# Fitting a minibinder to an L,D-transpeptidase domain

A lone cysteine, the residue L,D-transpeptidases use for catalysis, marks the site explored here. The target is an L,D-TPase catalytic domain-containing protein from Bacillota, and its partner is a helical minibinder of 82 residues.

Target sequence: MTLWIDVAVNKKQLTLYDASVVIKRYPIAVGKDLTPTPTGNYMIVNKEENPGGPYGDMWLGLSKPHYGIHGTSDPSSIGKEASLGCIRMQNKDVVELSSYVPLGTNVYIHK

Starting binder: QNFKDFEKYPDYMQLSYATEMANYIISQLKKGKKVSKKEKKEFRKAYRKLKKKYKNDPEKMEIFELIKEEFKKEGYEEVMEQ

Computed backbone of the complex, before any changes:
């Protein structure tokens, strides 16, 4: 398996790939305005199960310090630009994503 | 919302606590919903302590300025006063 994550900021979509094959697609909330979601190549460097608070059921930390892919306390925010930089997912989605991807999984963030 | 004391999270999550709490508070206020005194107090605590912690880190200090500007832009800067 050659798992990696594609984050399309303008589409508000996260796609899990195995090489060139789409495994899963998820709607996301992304940052805009003052704190846009940072574009570039990153990797997952830490995980926190059931962190609660603003992170909901899962935190997947990126190699860009202080940024992560995480759950939400507000499911209605998903699919909108309502994040100050982090990538927010429905709780069931980020838990499922976490079950696929080990630490070191590449994350490509683009517009 | 059950917002833990930010200091109970691992260090690598703490800065994002400030940004996510700001997102939450602004989103609730824009929807005409109330944000509790406790939620505002936890946000201010995180903002002030983390800003002090990173005062010599220009990249991280920019994050705190962005949070401040977002509250000002949306007309809720009183949340940060106290």
């Amino acid at each position: 398996m050659t798992l990696w994550i594609d984050v399309a900021v303008n589409k508000k979509q996260l796609t899990l790939y195995d090489a060139s094959v789409v495994i899963k697609r998820y709607p996301i909330a992304v940052g805009k305005d003052l704190t846009p979601t940072p574009t570039g190549n990153y990797m997952i460097v830490n995980k926190e199960e059931n962190p609660g608070g603003p992170y909901g059921d899962m935190w997947l930390g990126l190699s860009k310090p202080h940024y992560g892919i995480h759950g939400t306390s507000d499911p209605s925010s998903i699919g909108k630009e309502a994040s100050l930089g982090c990538i927010r997912m429905q709780n069931k989605d980020v838990v499922e994503l976490s079950s696929y991807v080990p630490l070191g999984t590449n994350v490509y963030i683009h517009k | 919302q059950n917002f833990k004391d930010f200091e109970k999270y691992p260090d690598y999550m703490q800065l994002s606590y400030a940004t996510e709490m700001a997102n939450y508070i602004i989103s609730q206020l824009k929807k005409g919903k109330k944000v509790s005194k406790k939620e505002k107090k936890e946000f201010r605590k995180a903002y002030r302590k983390l800003k002090k912690k990173y005062k010599n880190d220009p990249e991280k200090m920019e994050i705190f300025e962005l949070i401040k500007e977002e509250f000002k832009k949306e007309g809720y800067e009183e949340v940060m006063e106290q």

Nothing here is measured in a laboratory: both the structures and the outcomes are computed.

In the starting model, the binder's opening loop and first helix lie along target Glu48, Pro51, Tyr55 and Trp59, with the helix continuing past target Arg88 and Leu84. The third helix reaches target Thr35, Lys64 and His66. Each mutant is built on the current lead, the best binder so far, and compared with it. Residues belong to the binder unless marked as the target's.

## Glu69→Gln

What does Glu69→Gln do in the third helix? The prediction stays about level, so the starting design remains the current lead. Neither the acid nor its neutral amide makes lasting contact with the target, which probably explains why the charge matters so little.

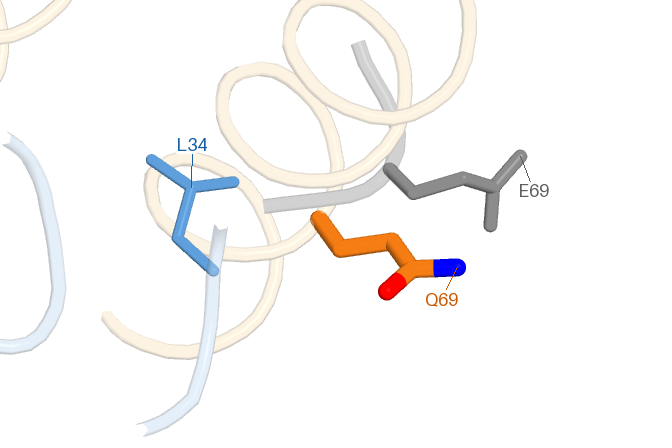
Glu69→Gln with target Leu34, showing the old side chain in gray, the new one in orange and the target in blue. Dashes in these pictures mark polar contacts in a single prediction; the text goes by what most predictions agree on, which may be fewer bonds.

## Glu20→Asp/Glu70→Met

How does Glu20→Asp/Glu70→Met, in the first and third helices, fare? It comes out far behind in the prediction, with no reliable placement on the target. Glu20 rests against target Pro54 and His70 and forms a salt bridge with target Arg88, whereas Glu70 only grazes target Leu34. Aspartate may be too short for that bridge, but either substitution could be responsible.

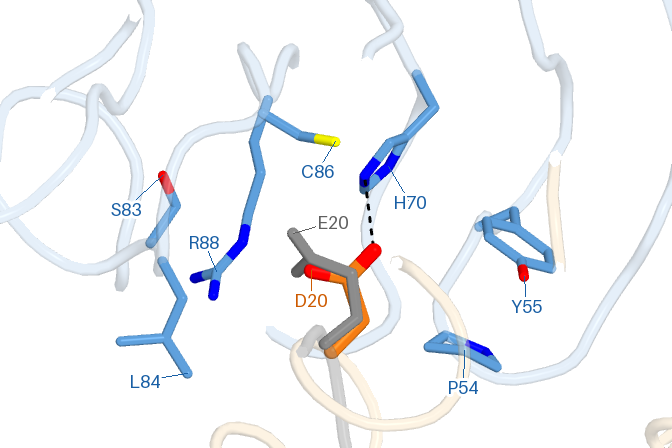
Glu20→Asp with target Pro54, His70 and Arg88.

## Tyr9→Met/Tyr12→Gln

What if Tyr9→Met/Tyr12→Gln replaces rings in the opening loop and first helix? The modelled interface deteriorates sharply, and no dependable arrangement emerges. Tyr9 lies against target Pro51 and Tyr55 and hydrogen-bonds to the target backbone at Pro51 and Gly52. Tyr12 meets target Asn46 and Trp59 and hydrogen-bonds to target Glu48. Flexible chains probably struggle to replace a flat ring with a fixed hydroxyl, though the two effects cannot be separated here.

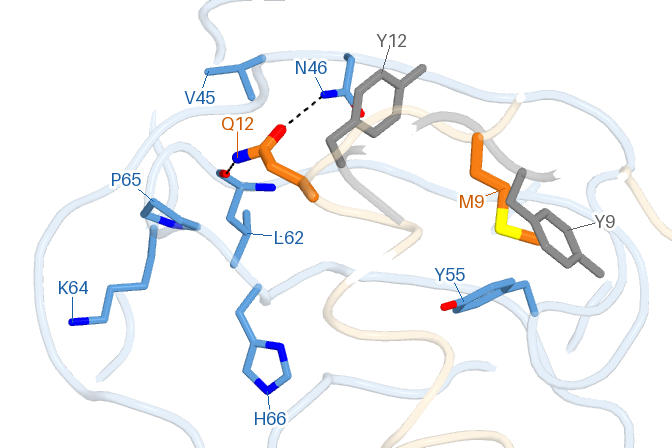
Tyr9→Met/Tyr12→Gln with target Asn46, Tyr55 and His66.

## Leu66→Val

Does Leu66→Val, a shortening in the third helix, matter? Predicted binding is essentially unchanged, and leucine stays. Both hydrophobic side chains touch target Thr35, so the smaller one apparently suffices. A new hydrogen bond from Ser27 to target Asp74 brings no evident advantage.

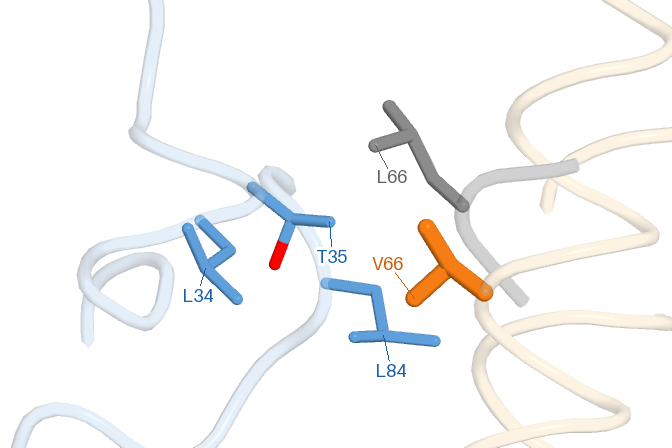
Leu66→Val with target Leu34, Thr35 and Leu84.

## Met13→Phe/Glu20→Thr

What follows from Met13→Phe/Glu20→Thr, both in the first helix? The pair is predicted to destabilize the complex greatly, leaving the binder's position uncertain. Met13 nestles among target Glu48, Pro51, Tyr55 and Trp59, where a rigid ring may fit poorly. Threonine, meanwhile, cannot form the salt bridge to target Arg88. Either could account for the loss.

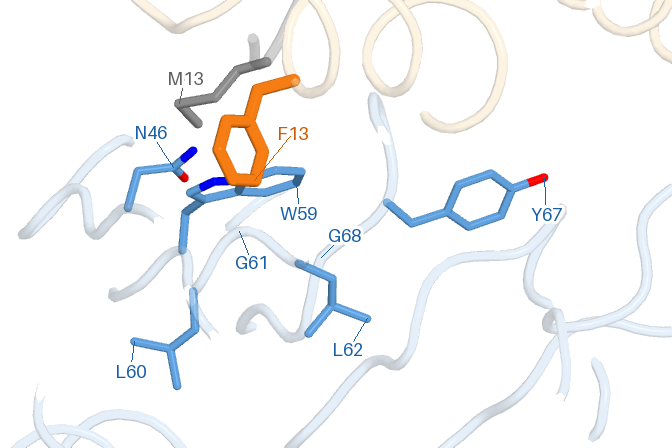
Met13→Phe, laid onto the earlier design's pose, with target Asn46, Trp59 and Tyr67.

## Ser16→Pro/Glu62→Lys

Where does Ser16→Pro/Glu62→Lys, in the first and third helices, leave the design? It comes out ahead in the prediction and becomes the current lead. Serine's hydrogen bond to target Tyr55 disappears, but proline keeps the contact with target Trp59 and adds target His66. Position 62 has no stable partner before or after.

Elsewhere, Met21 gains target Pro54, Ser27 hydrogen-bonds to target Asp74, and Leu66 leaves target Thr35. Proline often disrupts helices, yet its compact ring may suit this aromatic surface. This mutant alone cannot assign the credit.

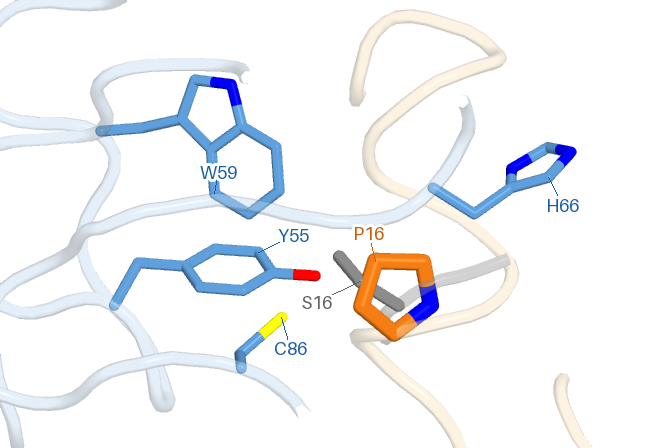
Ser16→Pro with target Tyr55, Trp59, His66 and Cys86.

## Tyr9→Ile

How does the opening loop respond to Tyr9→Ile? The modelled interaction gets much weaker, and the binder cannot be placed with confidence. Isoleucine is hydrophobic, but it offers neither a flat face for target Pro51 and Tyr55 nor a hydroxyl for the target backbone. Greasiness alone seems insufficient.

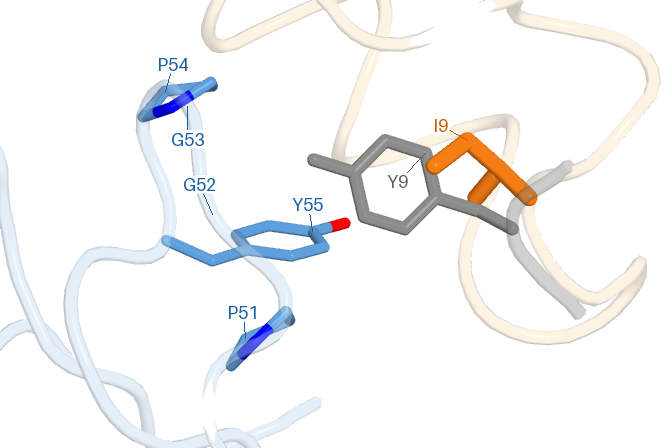
Tyr9→Ile with target Pro51, Gly52 and Tyr55.

## Tyr9→Arg

And Tyr9→Arg at the same spot? This mutant is expected to be a far weaker binder, again without a trustworthy docking. Arginine can donate hydrogen bonds, but its flexible, charged chain presumably cannot reproduce tyrosine's geometry against target Pro51 and Gly52.

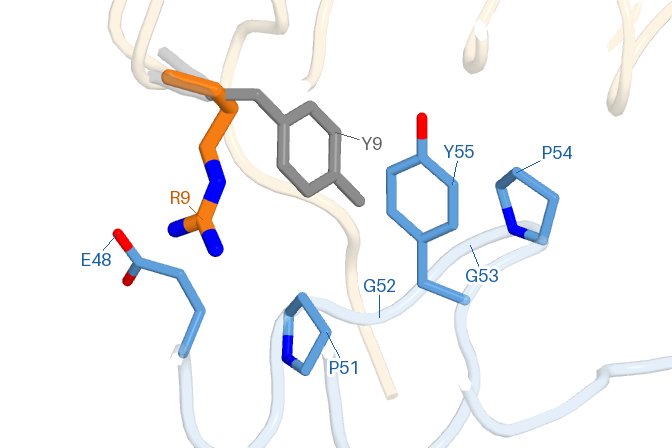
Tyr9→Arg with target Glu48, Pro51, Gly52 and Tyr55.

## Met13→Ala

What happens when Met13→Ala trims a first-helix side chain to a methyl group? The modelled interface deteriorates severely, with no settled binding mode. Alanine probably leaves the space among target Glu48, Pro51, Tyr55 and Trp59 unfilled. With nothing else changed, the loss can be traced to position 13.

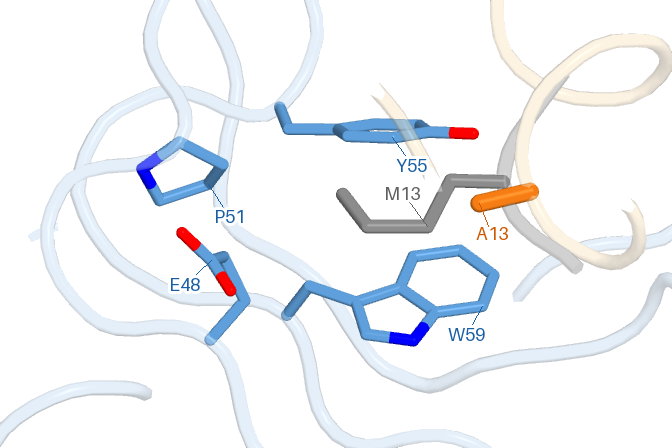
Met13→Ala with target Glu48, Pro51, Tyr55 and Trp59.

## Phe3→Tyr

Does Phe3→Tyr, adding a hydroxyl in the opening loop, change anything? The modelled interaction gets stronger, and the current lead takes on Tyr3. Although Phe3 touches target Gly53 and Pro54 in the starting design, by now neither ring holds a steady contact. The contacts do not explain this gain.

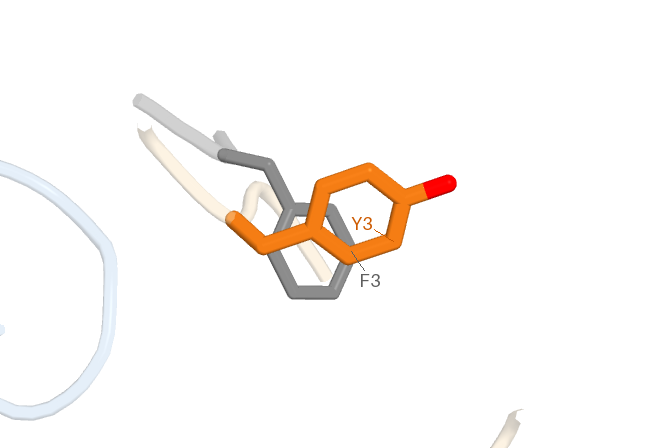
Phe3→Tyr, with no target residue near enough to draw.

## Tyr9→His

What comes of exchanging one ring for another with Tyr9→His? The mutant falls far behind in the prediction. Histidine still lies against target Pro51 and Tyr55, and Tyr17 gains packing against the latter, but the hydrogen bonds to the target backbone at Pro51 and Gly52 vanish. This suggests that the reach of tyrosine's hydroxyl matters beyond simply having a ring.

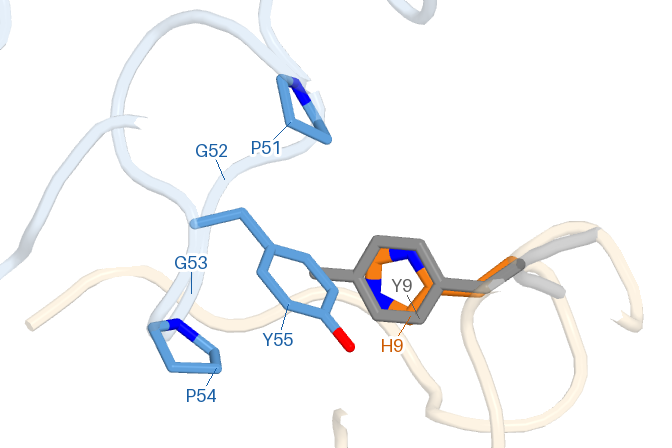
Tyr9→His with target Pro51, Gly52 and Tyr55.

## Glu20→Leu

What does Glu20→Leu do in the first helix? It is predicted to destabilize the complex. Leucine retains target Pro54 and His70 and adds target Tyr55, but gives up the salt bridge with target Arg88. Asn2 gains a hydrogen bond to target Ser73 while Ser27 loses its bond to target Asp74. Extra packing apparently does not repay the lost charge pair.

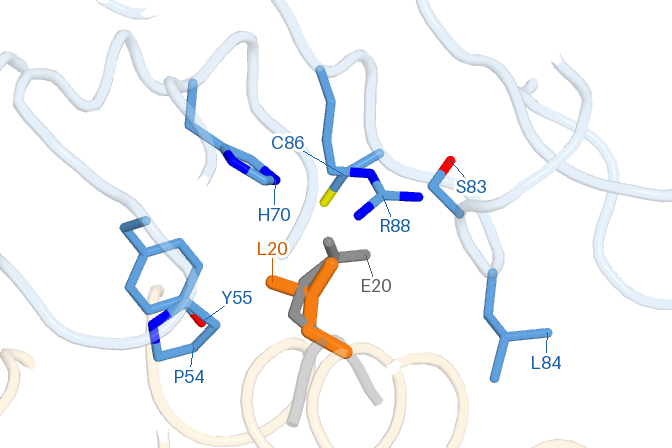
Glu20→Leu with target Pro54, Tyr55, His70 and Arg88.

## Tyr12→Trp/Pro16→Ser

How does the first helix take Tyr12→Trp/Pro16→Ser? A much weaker binder is expected, and its placement is unresolved. Tryptophan is bulkier than tyrosine and lacks the hydroxyl for target Glu48, while serine removes the ring that meets target Trp59 and His66. The starting design docks with Ser16, which casts suspicion on tryptophan without isolating it.

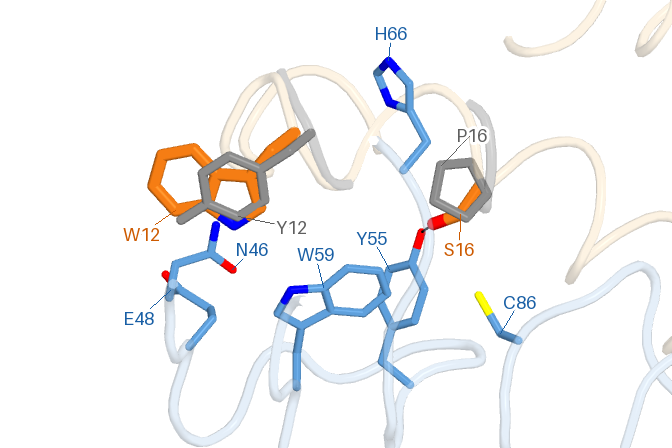
Tyr12→Trp/Pro16→Ser with target Asn46, Glu48, Trp59 and His66.

## Lys4→Arg/Tyr12→Phe

What about Lys4→Arg/Tyr12→Phe, in the opening loop and first helix? The modelled interaction gets weaker. Arg4 hydrogen-bonds to the backbone of target Pro51, a residue that lysine now only brushes. Phe12 keeps target Asn46 and Trp59 but loses the hydrogen bond to target Glu48. The missing hydroxyl is the likelier cause, although the substitutions are not tested apart.

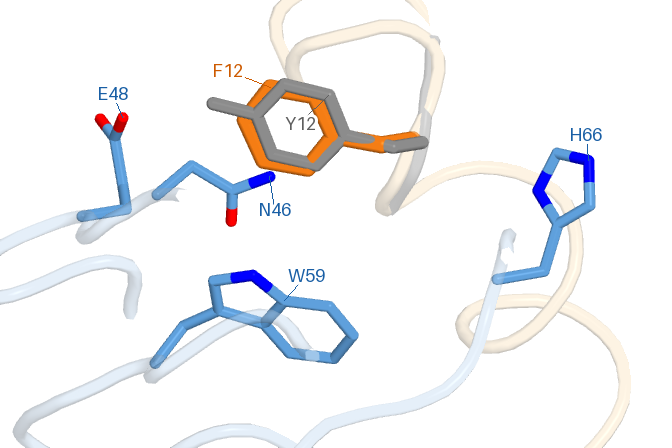
Tyr12→Phe with target Asn46, Glu48 and Trp59.

## Pro16→Ala

What is the effect of Pro16→Ala in the first helix? It comes out behind in the prediction. Alanine touches target Tyr55 and Trp59 but no longer reaches target His66. Since alanine usually suits helices better, proline's advantage plausibly lies in its fit to the target.

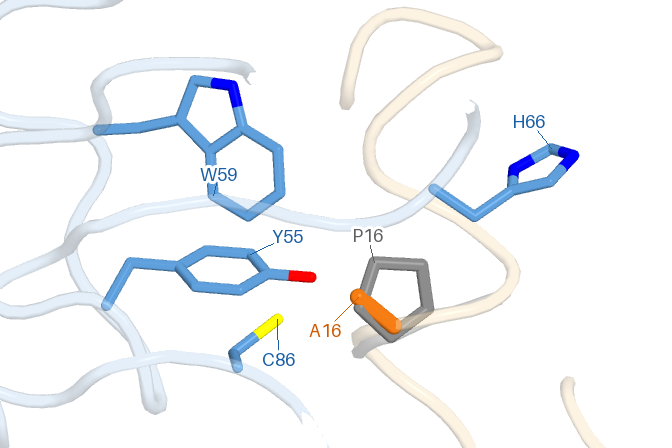
Pro16→Ala with target Tyr55, Trp59 and His66.

## Lys60→Ala

How does Lys60→Ala play out in the third helix? The modelled interface improves, and this mutant becomes the current lead. Lysine only skims target His66, whereas alanine sits against it, joined by Tyr54 from the second helix. Pro16 and Tyr17 also gain packing against target Tyr55.

In exchange, Glu20 leaves target His70, Met21 leaves target Pro54, and Ser27 loses its bond to target Asp74. Removing a long, charged chain may let the binder settle more closely around target His66.

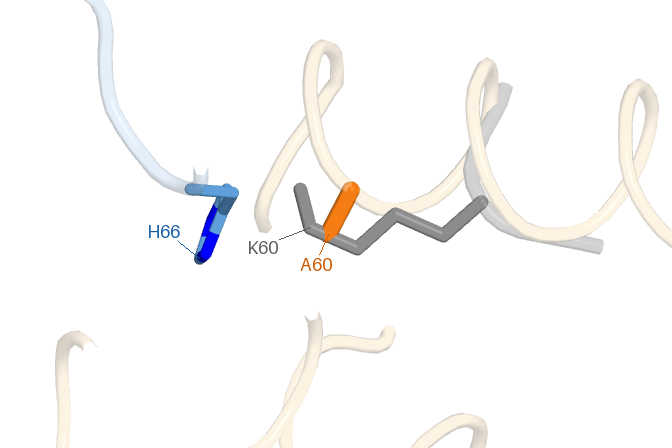
Lys60→Ala with target His66.

## Pro16→Phe

What if Pro16→Phe puts an aromatic ring in the first helix? It is predicted to destabilize the complex severely. Phenylalanine keeps target His66 but trades target Tyr55 and Trp59 for target Tyr67, Gly85 and Cys86. Although Leu66 gains target Leu34, Asn23 loses hydrogen bonds to target Lys32 and Ala82, as does Asp57 to target His66. The larger ring probably nudges the binder out of its seat.

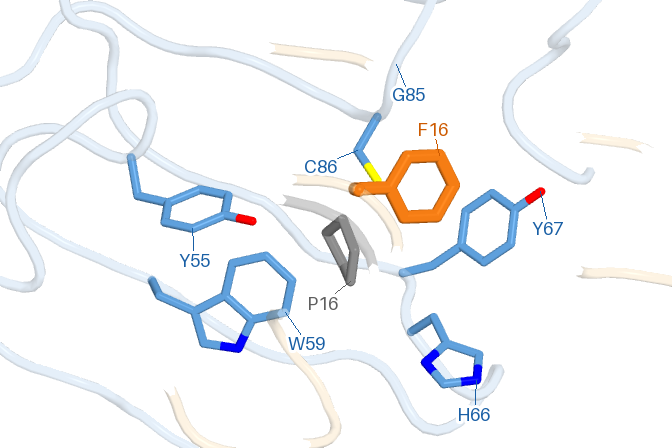
Pro16→Phe with target Tyr55, Trp59, His66, Tyr67 and Cys86.

## Tyr24→Asp

Does Tyr24→Asp, further along the first helix, make a difference? The modelled interaction holds roughly steady, and the current lead keeps tyrosine. Neither side chain engages the target consistently, which is probably why such a large chemical change is tolerated.

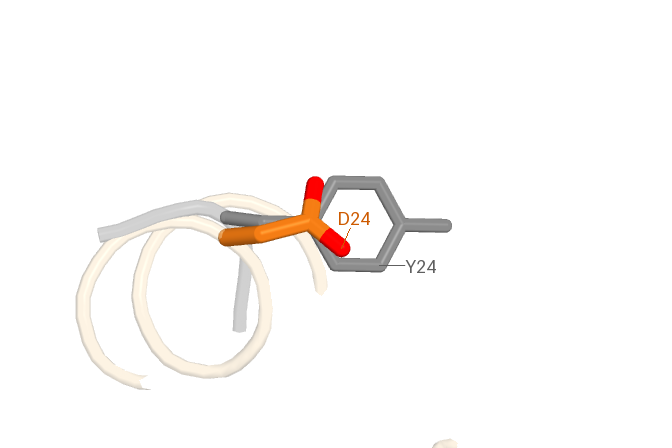
Tyr24→Asp, with no target residue near enough to draw.

## Glu20→Lys

What happens when Glu20→Lys reverses a charge in the first helix? The mutant is expected to be a weaker binder. Lysine lies along target Pro54, Tyr55 and His70 and hydrogen-bonds to that histidine, but places a positive charge beside target Arg88. Pro16 gains target Cys86, while Asn23 loses its bonds to target Lys32 and Ala82. As with leucine, the missing salt bridge is a likely cause.

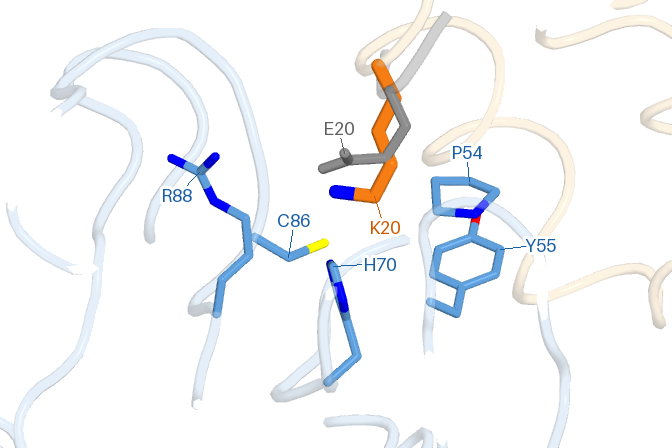
Glu20→Lys with target Pro54, Tyr55, His70 and Arg88.

## The resulting design

The best design carries Phe3→Tyr/Ser16→Pro/Lys60→Ala/Glu62→Lys. It comes out far ahead of the start in the prediction, with a confidently modelled interface.

Final binder: QNYKDFEKYPDYMQLPYATEMANYIISQLKKGKKVSKKEKKEFRKAYRKLKKKYKNDPEAMKIFELIKEEFKKEGYEEVMEQ

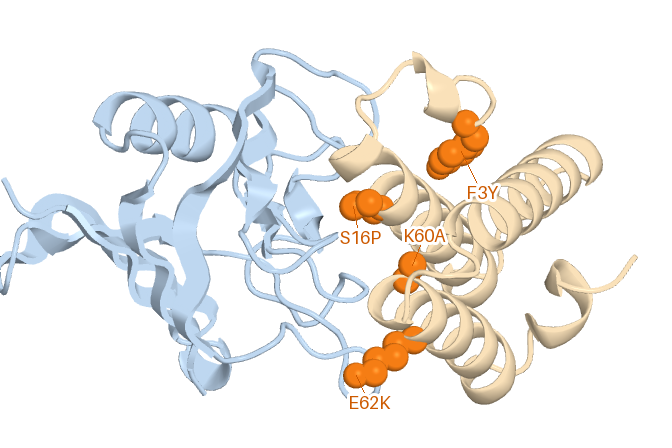
The whole final complex, with the target in pale blue, the binder in pale orange and side chains that differ from the start as orange spheres.

## What this target wants from a binder

The predictions favor a close fit around target Pro51, Tyr55 and Trp59. Position 9 does best with tyrosine, which both packs and reaches the target backbone. Position 13 favors methionine's long, adaptable chain. Tyrosine also appears preferable at 12, bonding to target Glu48, though that evidence comes only from paired substitutions.

At 16, compact proline beats both smaller alanine and larger phenylalanine. Position 20 favors glutamate opposite target Arg88, and at 60 alanine suits target His66 better than lysine. Tyr3 helps for reasons the contacts do not reveal, Lys62 is never tested alone, and positions 24, 66 and 69 tolerate the substitutions tried.

For stronger predicted binding, avoid replacing Tyr9, hollowing out position 13, crowding position 16, or taking the negative charge away from position 20.